# Tuning a helical minibinder against YtxJ

The target is the bacillithiol system redox-active protein YtxJ from an Acidobacteriaceae bacterium.

Target sequence: MFRWGRTEAQNVPELTTVQDYEALLSRDLAIVFKHSPACVGSWLAHATVSQFLKSQPETAVYLVCVRRHRDLSRHIADHTGVQHASPQVLVFRKGQVVKTASHDQITPELLASVRESV

Starting binder, 91 residues: SEEERERERHRREAEKYLKKVILKLRKRLRRFARKKGISFEKVLKAVEPEFKVLKQFWVDHPDIMNPNNPAAKEFIRLIMRRIDRKLKKLN

Folding the sequences together gives this model.
């Protein structure tokens, strides 16, 4: 697990409960990032999401650690009907999933496109 | 403190490695630009987001960012794959 060293103050805040996830769904735009700390590919996605948040700090972006919060991760998959993957990004508008990406699909261009609405 | 000195040493070594990775990547991009007859500036601009992601990873994980760590090697491999995919679409 890669947790040594200091990160910049710009971290992706974590979702830990179903209640906080459900509260997030009332937002006009929200991004949920499923992260697996044991996987290097998930850390590439984490760095990509972190860079996006640095450039768009007003965007509601939250991380779910799929190892630490398996029940929340499962709830999100059940609620959205989107098959679980990690790393995975789900983009919500007014509580509806409008965009998803997993693994190599989590790119700076995908994240930049989130302002494109349905 | 000893903990602070160790973190600083890791950060310096990670920066040295990052510089080597960036130099090798730029050399690869110059060869690609020459081979395809595209300006080096256009190639750099197309993959600038990936450079920012690589630097972000270095900032977040200086203790991993060294040439003997398999995780660093795998991270670099994955970001290079993303770059190569982008370059295939560049005219």
């Amino acid at each position: 697990m890669f947790r040594w060293g200091r990160t910049e103050a710009q971290n992706v805040p974590e979702l830990t409960t179903v209640q906080d996830y459900e509260a997030l769904l009332s937002r006009d735009l929200a991004i949920v990032f499923k992260h697996s700390p044991a996987c290097v590919g998930s850390w590439l996605a984490h760095a990509t999401v972190s860079q996006f948040l640095k450039s768009q700090p007003e965007t509601a972006v939250y991380l779910v650690c799929v190892r630490r919060h398996r029940d929340l991760s499962r709830h999100i998959a059940d609620h959205t009907g989107v098959q679980h993957a990690s790393p995975q990004v789900l983009v919500f508008r007014k509580g509806q999933v409008v965009k998803t990406a997993s693994h190599d699909q989590i790119t700076p261009e995908l994240l930049a496109s989130v302002r494109e609405s349905v | 403190s000893e903990e602070e000195r160790e973190r600083e040493r890791h950060r310096r070594e990670a920066e040295k490695y990052l510089k080597k990775v960036i130099l090798k990547l730029r050399k690869r991009l110059r060869r690609f630009a020459r081979k395809k007859g595209i300006s080096f500036e256009k190639v750099l601009k197309a993959v600038e987001p990936e450079f920012k992601v690589l630097k972000q990873f270095w900032v977040d994980h200086p203790d991993i960012m060294n040439p003997n760590n398999p995780a660093a090697k795998e991270f670099i491999r994955l970001i290079m794959r993303r770059i190569d995919r982008k370059l295939k679409k560049l005219n």

Helices 2 and 3 of the binder cover a largely nonpolar helical surface formed by target V40, W43, L44, A47 and T48. Flanking it are the target's aromatic F2 and W4 and its D104–E109 segment, which offers acidic side chains and backbone groups. All structures and outcomes here come from computation and have not been tested by experiment.

## Helix 3 and the preceding loop

The first step is R82M/K86R. Binder R82 lies against target L44 and hydrogen-bonds to T48 and the I106 backbone, while binder K86 forms a salt bridge with target E109. The pair is predicted to impair binding severely and is dropped. M82 touches target L44, T107 and P108 without hydrogen bonding, and R86 only grazes P108 and E109. The lost polar contacts are a likely cause, though neither substitution can be blamed alone.

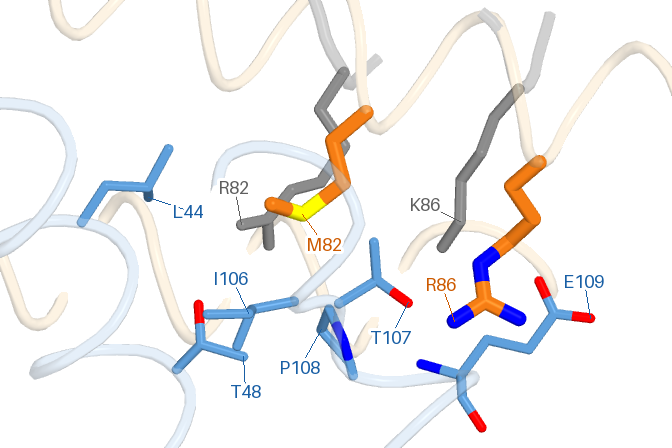
R82M/K86R near target L44, T48 and I106–E109, with old side chains gray, new ones orange and target residues blue. In every panel, a dashed line is a polar contact in that particular model; the text counts only contacts that most of the models share.

D63I changes a binder loop residue that brushes target W4 and G5. It is predicted to impair binding, so the starting design remains the running best. I63 finds no lasting partner, and an exposed loop position may simply suit a charged side chain better.

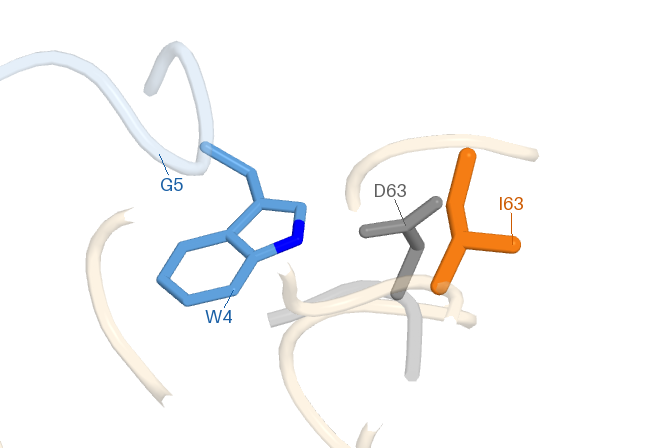
D63I beside target W4 and G5.

Binder I79 rests on target L44, and I79L moves the branch point of its side chain. This is predicted to improve binding and gives a new running best. L79 still meets L44, while binder R85 now lies against target D104. A small adjustment in how helix 3 sits may explain the gain.

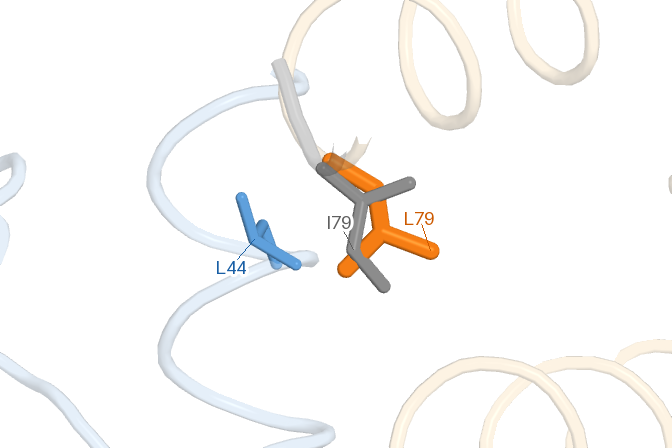
I79L beside target L44.

R82Q shortens the binder arginine that contacts target L44 and T107 and hydrogen-bonds to T48 and the I106 backbone. Binding is predicted to be greatly impaired, and R82 stays. Q82 merely skims target A38, and binder Q56 and L79 lose their contacts with target A47 and L44. In this setting, glutamine apparently cannot hold the binder in place.

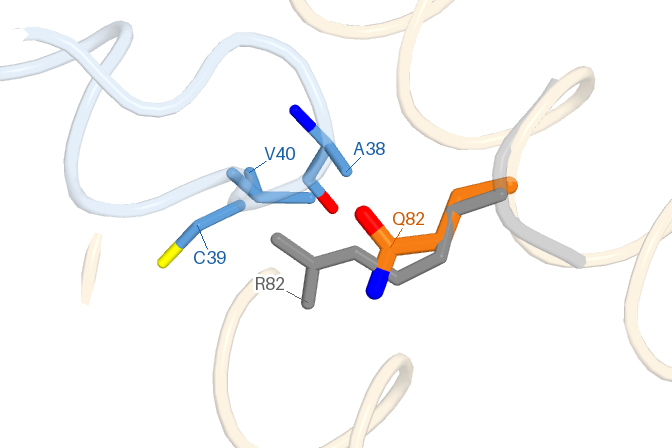
R82Q near target A38, C39 and V40, with the old binder superimposed on the new pose.

L79M places a flexible, unbranched chain where the binder's leucine meets target L44. Predicted binding is essentially unchanged, and leucine is kept. M79 hardly reaches L44, and binder Q56 leaves target A47, so the contacts do not explain this tolerance.

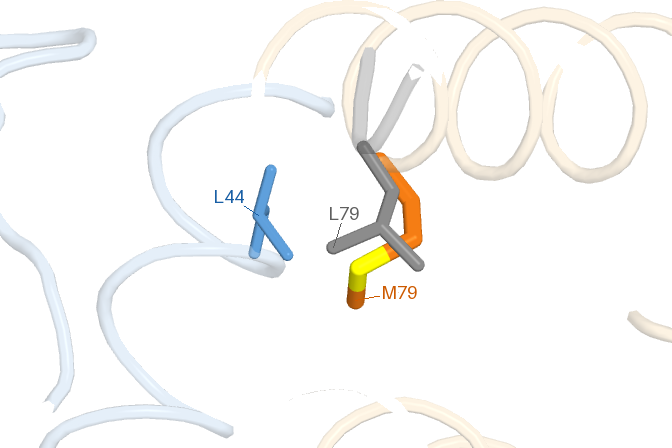
L79M beside target L44.

## Helix 2 and the following loop

E50Y replaces a binder glutamate that sits close to the equally negative target E109. The substitution is predicted to improve binding and joins L79 in the running best. Y50 lies against target P108 and E109 and hydrogen-bonds to the latter. Exchanging repulsion for attraction probably outweighs the contacts lost at target W4 and W43.

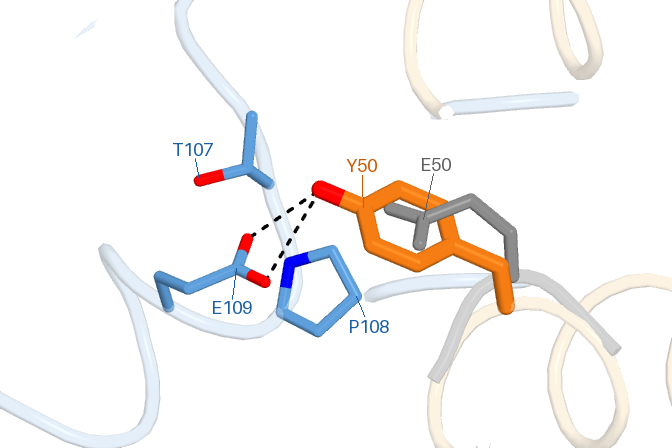
E50Y beside target T107, P108 and E109.

The neighbouring binder residue, P49, touches target P108. P49L leaves predicted binding about the same and is not adopted. Leucine keeps that contact. Elsewhere, binder D60 gains a hydrogen bond to target S50 as binder Q56 loses its bond to target K54, changes that may cancel.

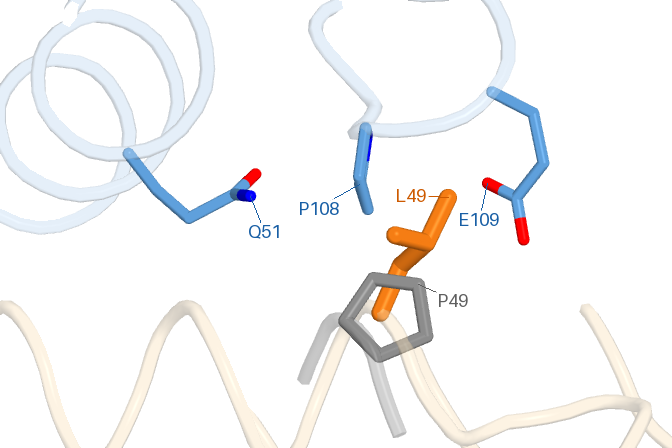
P49L near target Q51, P108 and E109.

P67E adds a charge at a binder loop position with no persistent target contact. The predicted effect is neutral, and proline stays. E67 also remains clear of the target, which probably explains the indifference.

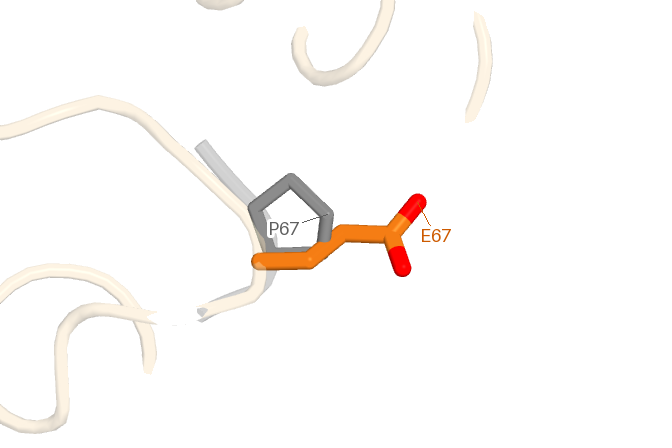
P67E, with no target residue near enough to be drawn.

Binder V53 nestles against target A47 and T48. V53S, which makes it smaller and polar, is predicted to impair binding sharply and is discarded. Serine makes only glancing contacts, and binder F75 also loses target A47. Valine's methyl groups likely fill a nonpolar space that serine cannot.

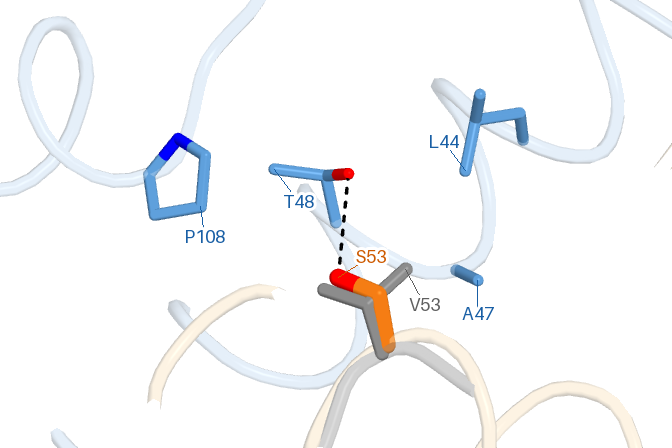
V53S among target L44, A47, T48 and P108.

P49F puts an aromatic ring where the binder's proline meets target P108. This step is predicted to impair binding, leaving the running best as it is. F49 reaches target T48 and Q51 as well as P108, but binder Y50 loses its hold on target E109, and binder V53 leaves T48. Unlike leucine, the ring seems bulky enough to displace useful neighbours.

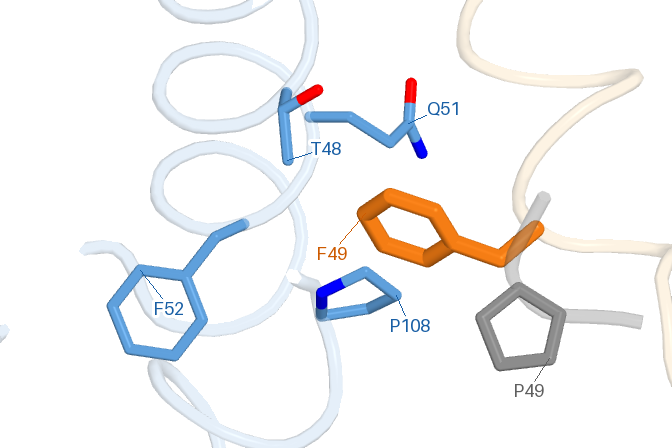
P49F among target T48, Q51, F52 and P108.

## Helix 3 at the acidic segment

Next comes R82Q/K86H. In the running best, binder R82 now rests on target L44 and D104 without its earlier hydrogen bonds, and binder K86 forms a salt bridge with target E109. Together the substitutions are predicted to improve binding, and both are carried forward. Q82 hydrogen-bonds to the backbone of target D104 and I106, while H86 touches and hydrogen-bonds to E109. Binder L79 regains target L44, and binder R81 pairs with D104.

An amide suits exposed backbone because it can both donate and accept hydrogen bonds. The contrast with R82Q alone suggests that this fit depends on context. Both Y50 and H86 are new since that step, so their roles cannot be separated.

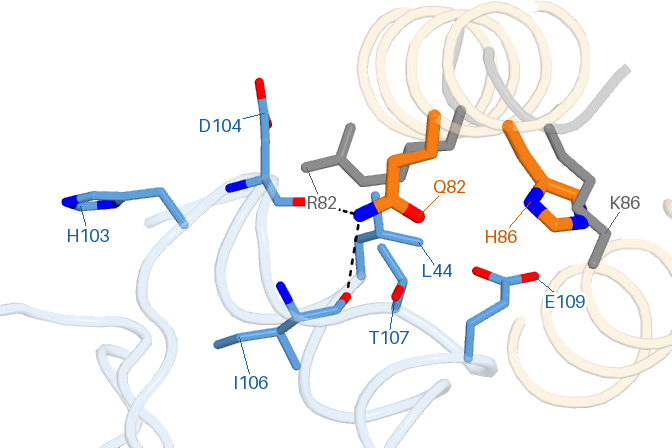
R82Q/K86H near target L44, D104, I106 and E109.

R81H alters the binder arginine that forms a salt bridge with target D104. Little change in binding is predicted, and R81 is retained. H81 scarcely reaches D104, suggesting that the bridge contributes little, perhaps because binder R85 pairs with the same aspartate.

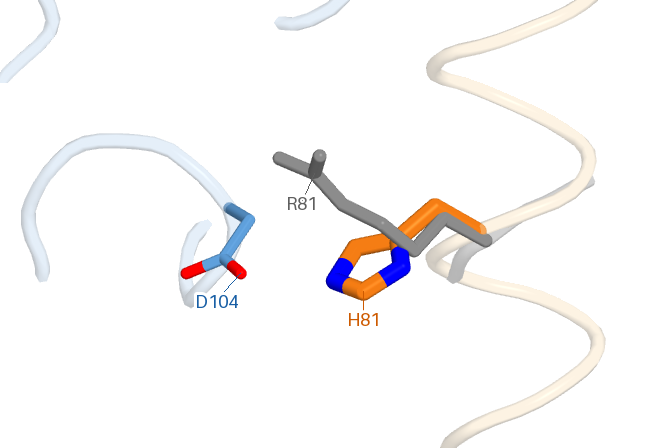
R81H beside target D104.

## The flanks of the interface

F57Y/N69G changes binder residues that touch target W4 and F2, respectively. The combination is predicted to impair binding and is set aside. Y57 only brushes target W43 and A47, G69 has no stable contact, and the binder shifts. A weaker grip on the target's aromatic N-terminal region is a plausible cause, but either substitution could be responsible.

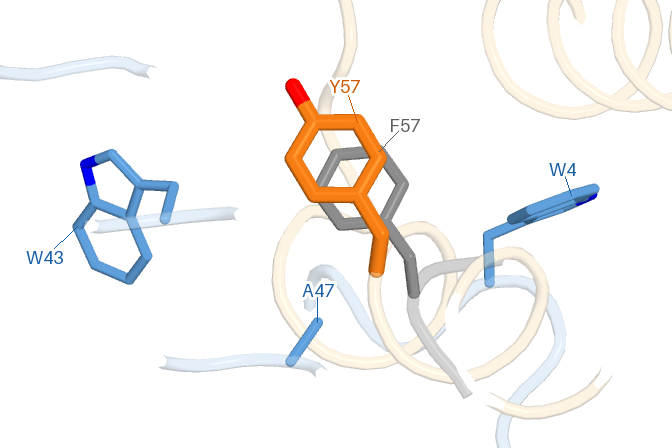
F57Y near target W4, W43 and A47.

Binder A46, in helix 2, lies just within reach of target E109. A46E is predicted to impair binding heavily, so alanine remains. The binder adopts a different pose, in which E46 makes a backbone hydrogen bond with target Q51. Repulsion from E109 may disfavour the original arrangement.

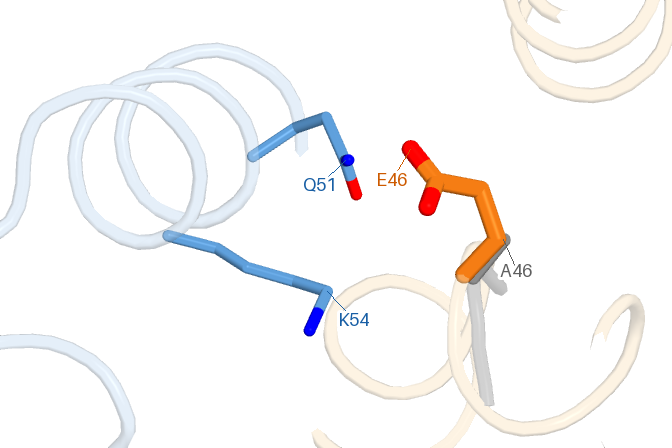
A46E near target Q51 and K54, with the old binder superimposed on the new pose.

## Helix 3 opposite target D104

R85T replaces the binder's other arginine paired with target D104. Predicted binding holds roughly steady, and the running best keeps R85. T85 has no sustained target contact. As with R81H, the remaining arginine may be sufficient.

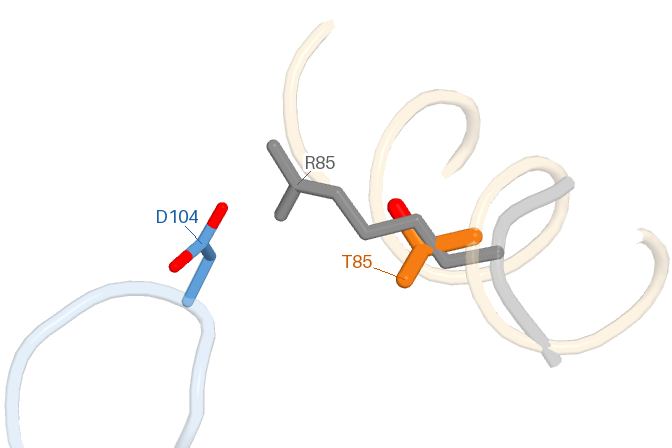
R85T near target D104.

Q82W puts a large ring in place of the binder amide bonded to the backbone of target D104 and I106. It is predicted to impair binding greatly and is not kept. W82 spreads across target L44, T48 and I106–P108, but the backbone bonds disappear, as does binder R81's salt bridge. Broader packing apparently cannot replace well-placed polar contacts here.

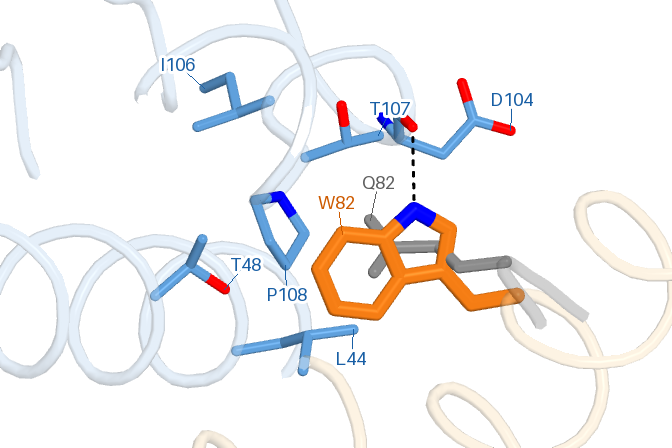
Q82W among target L44, T48, D104 and I106–P108.

## The assembled interface

The best design overall carries E50Y/I79L/R82Q/K86H. It is predicted to bind far better than the starting binder, and its interface is modelled with confidence.

Final sequence: SEEERERERHRREAEKYLKKVILKLRKRLRRFARKKGISFEKVLKAVEPYFKVLKQFWVDHPDIMNPNNPAAKEFIRLLMRQIDRHLKKLN

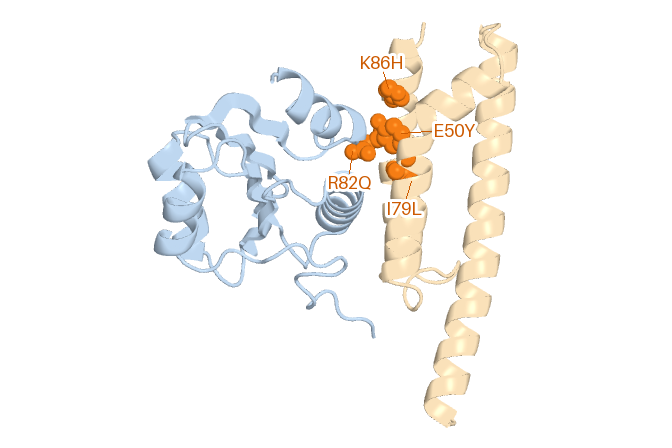
The final complex, with the target pale blue, the binder pale orange and side chains that differ from the start as orange spheres.

The predictions favor a nonpolar centre, with binder V53, F75, L78 and L79 covering the target helix from V40 to T48. Position 53 prefers valine to serine, and position 79 accepts leucine or methionine. Facing the target's acidic segment, they favor tyrosine at binder position 50 and a side chain at 82 that hydrogen-bonds to the target backbone, best supplied by Q82 in the company of Y50 and H86. Either R81 or R85 can be replaced singly at little predicted cost.

The changes to avoid in the binder are negative charge near target E109, bulky rings at 49 or 82, isoleucine at loop position 63, and the joint loss of the F57 and N69 contacts with target W4 and F2.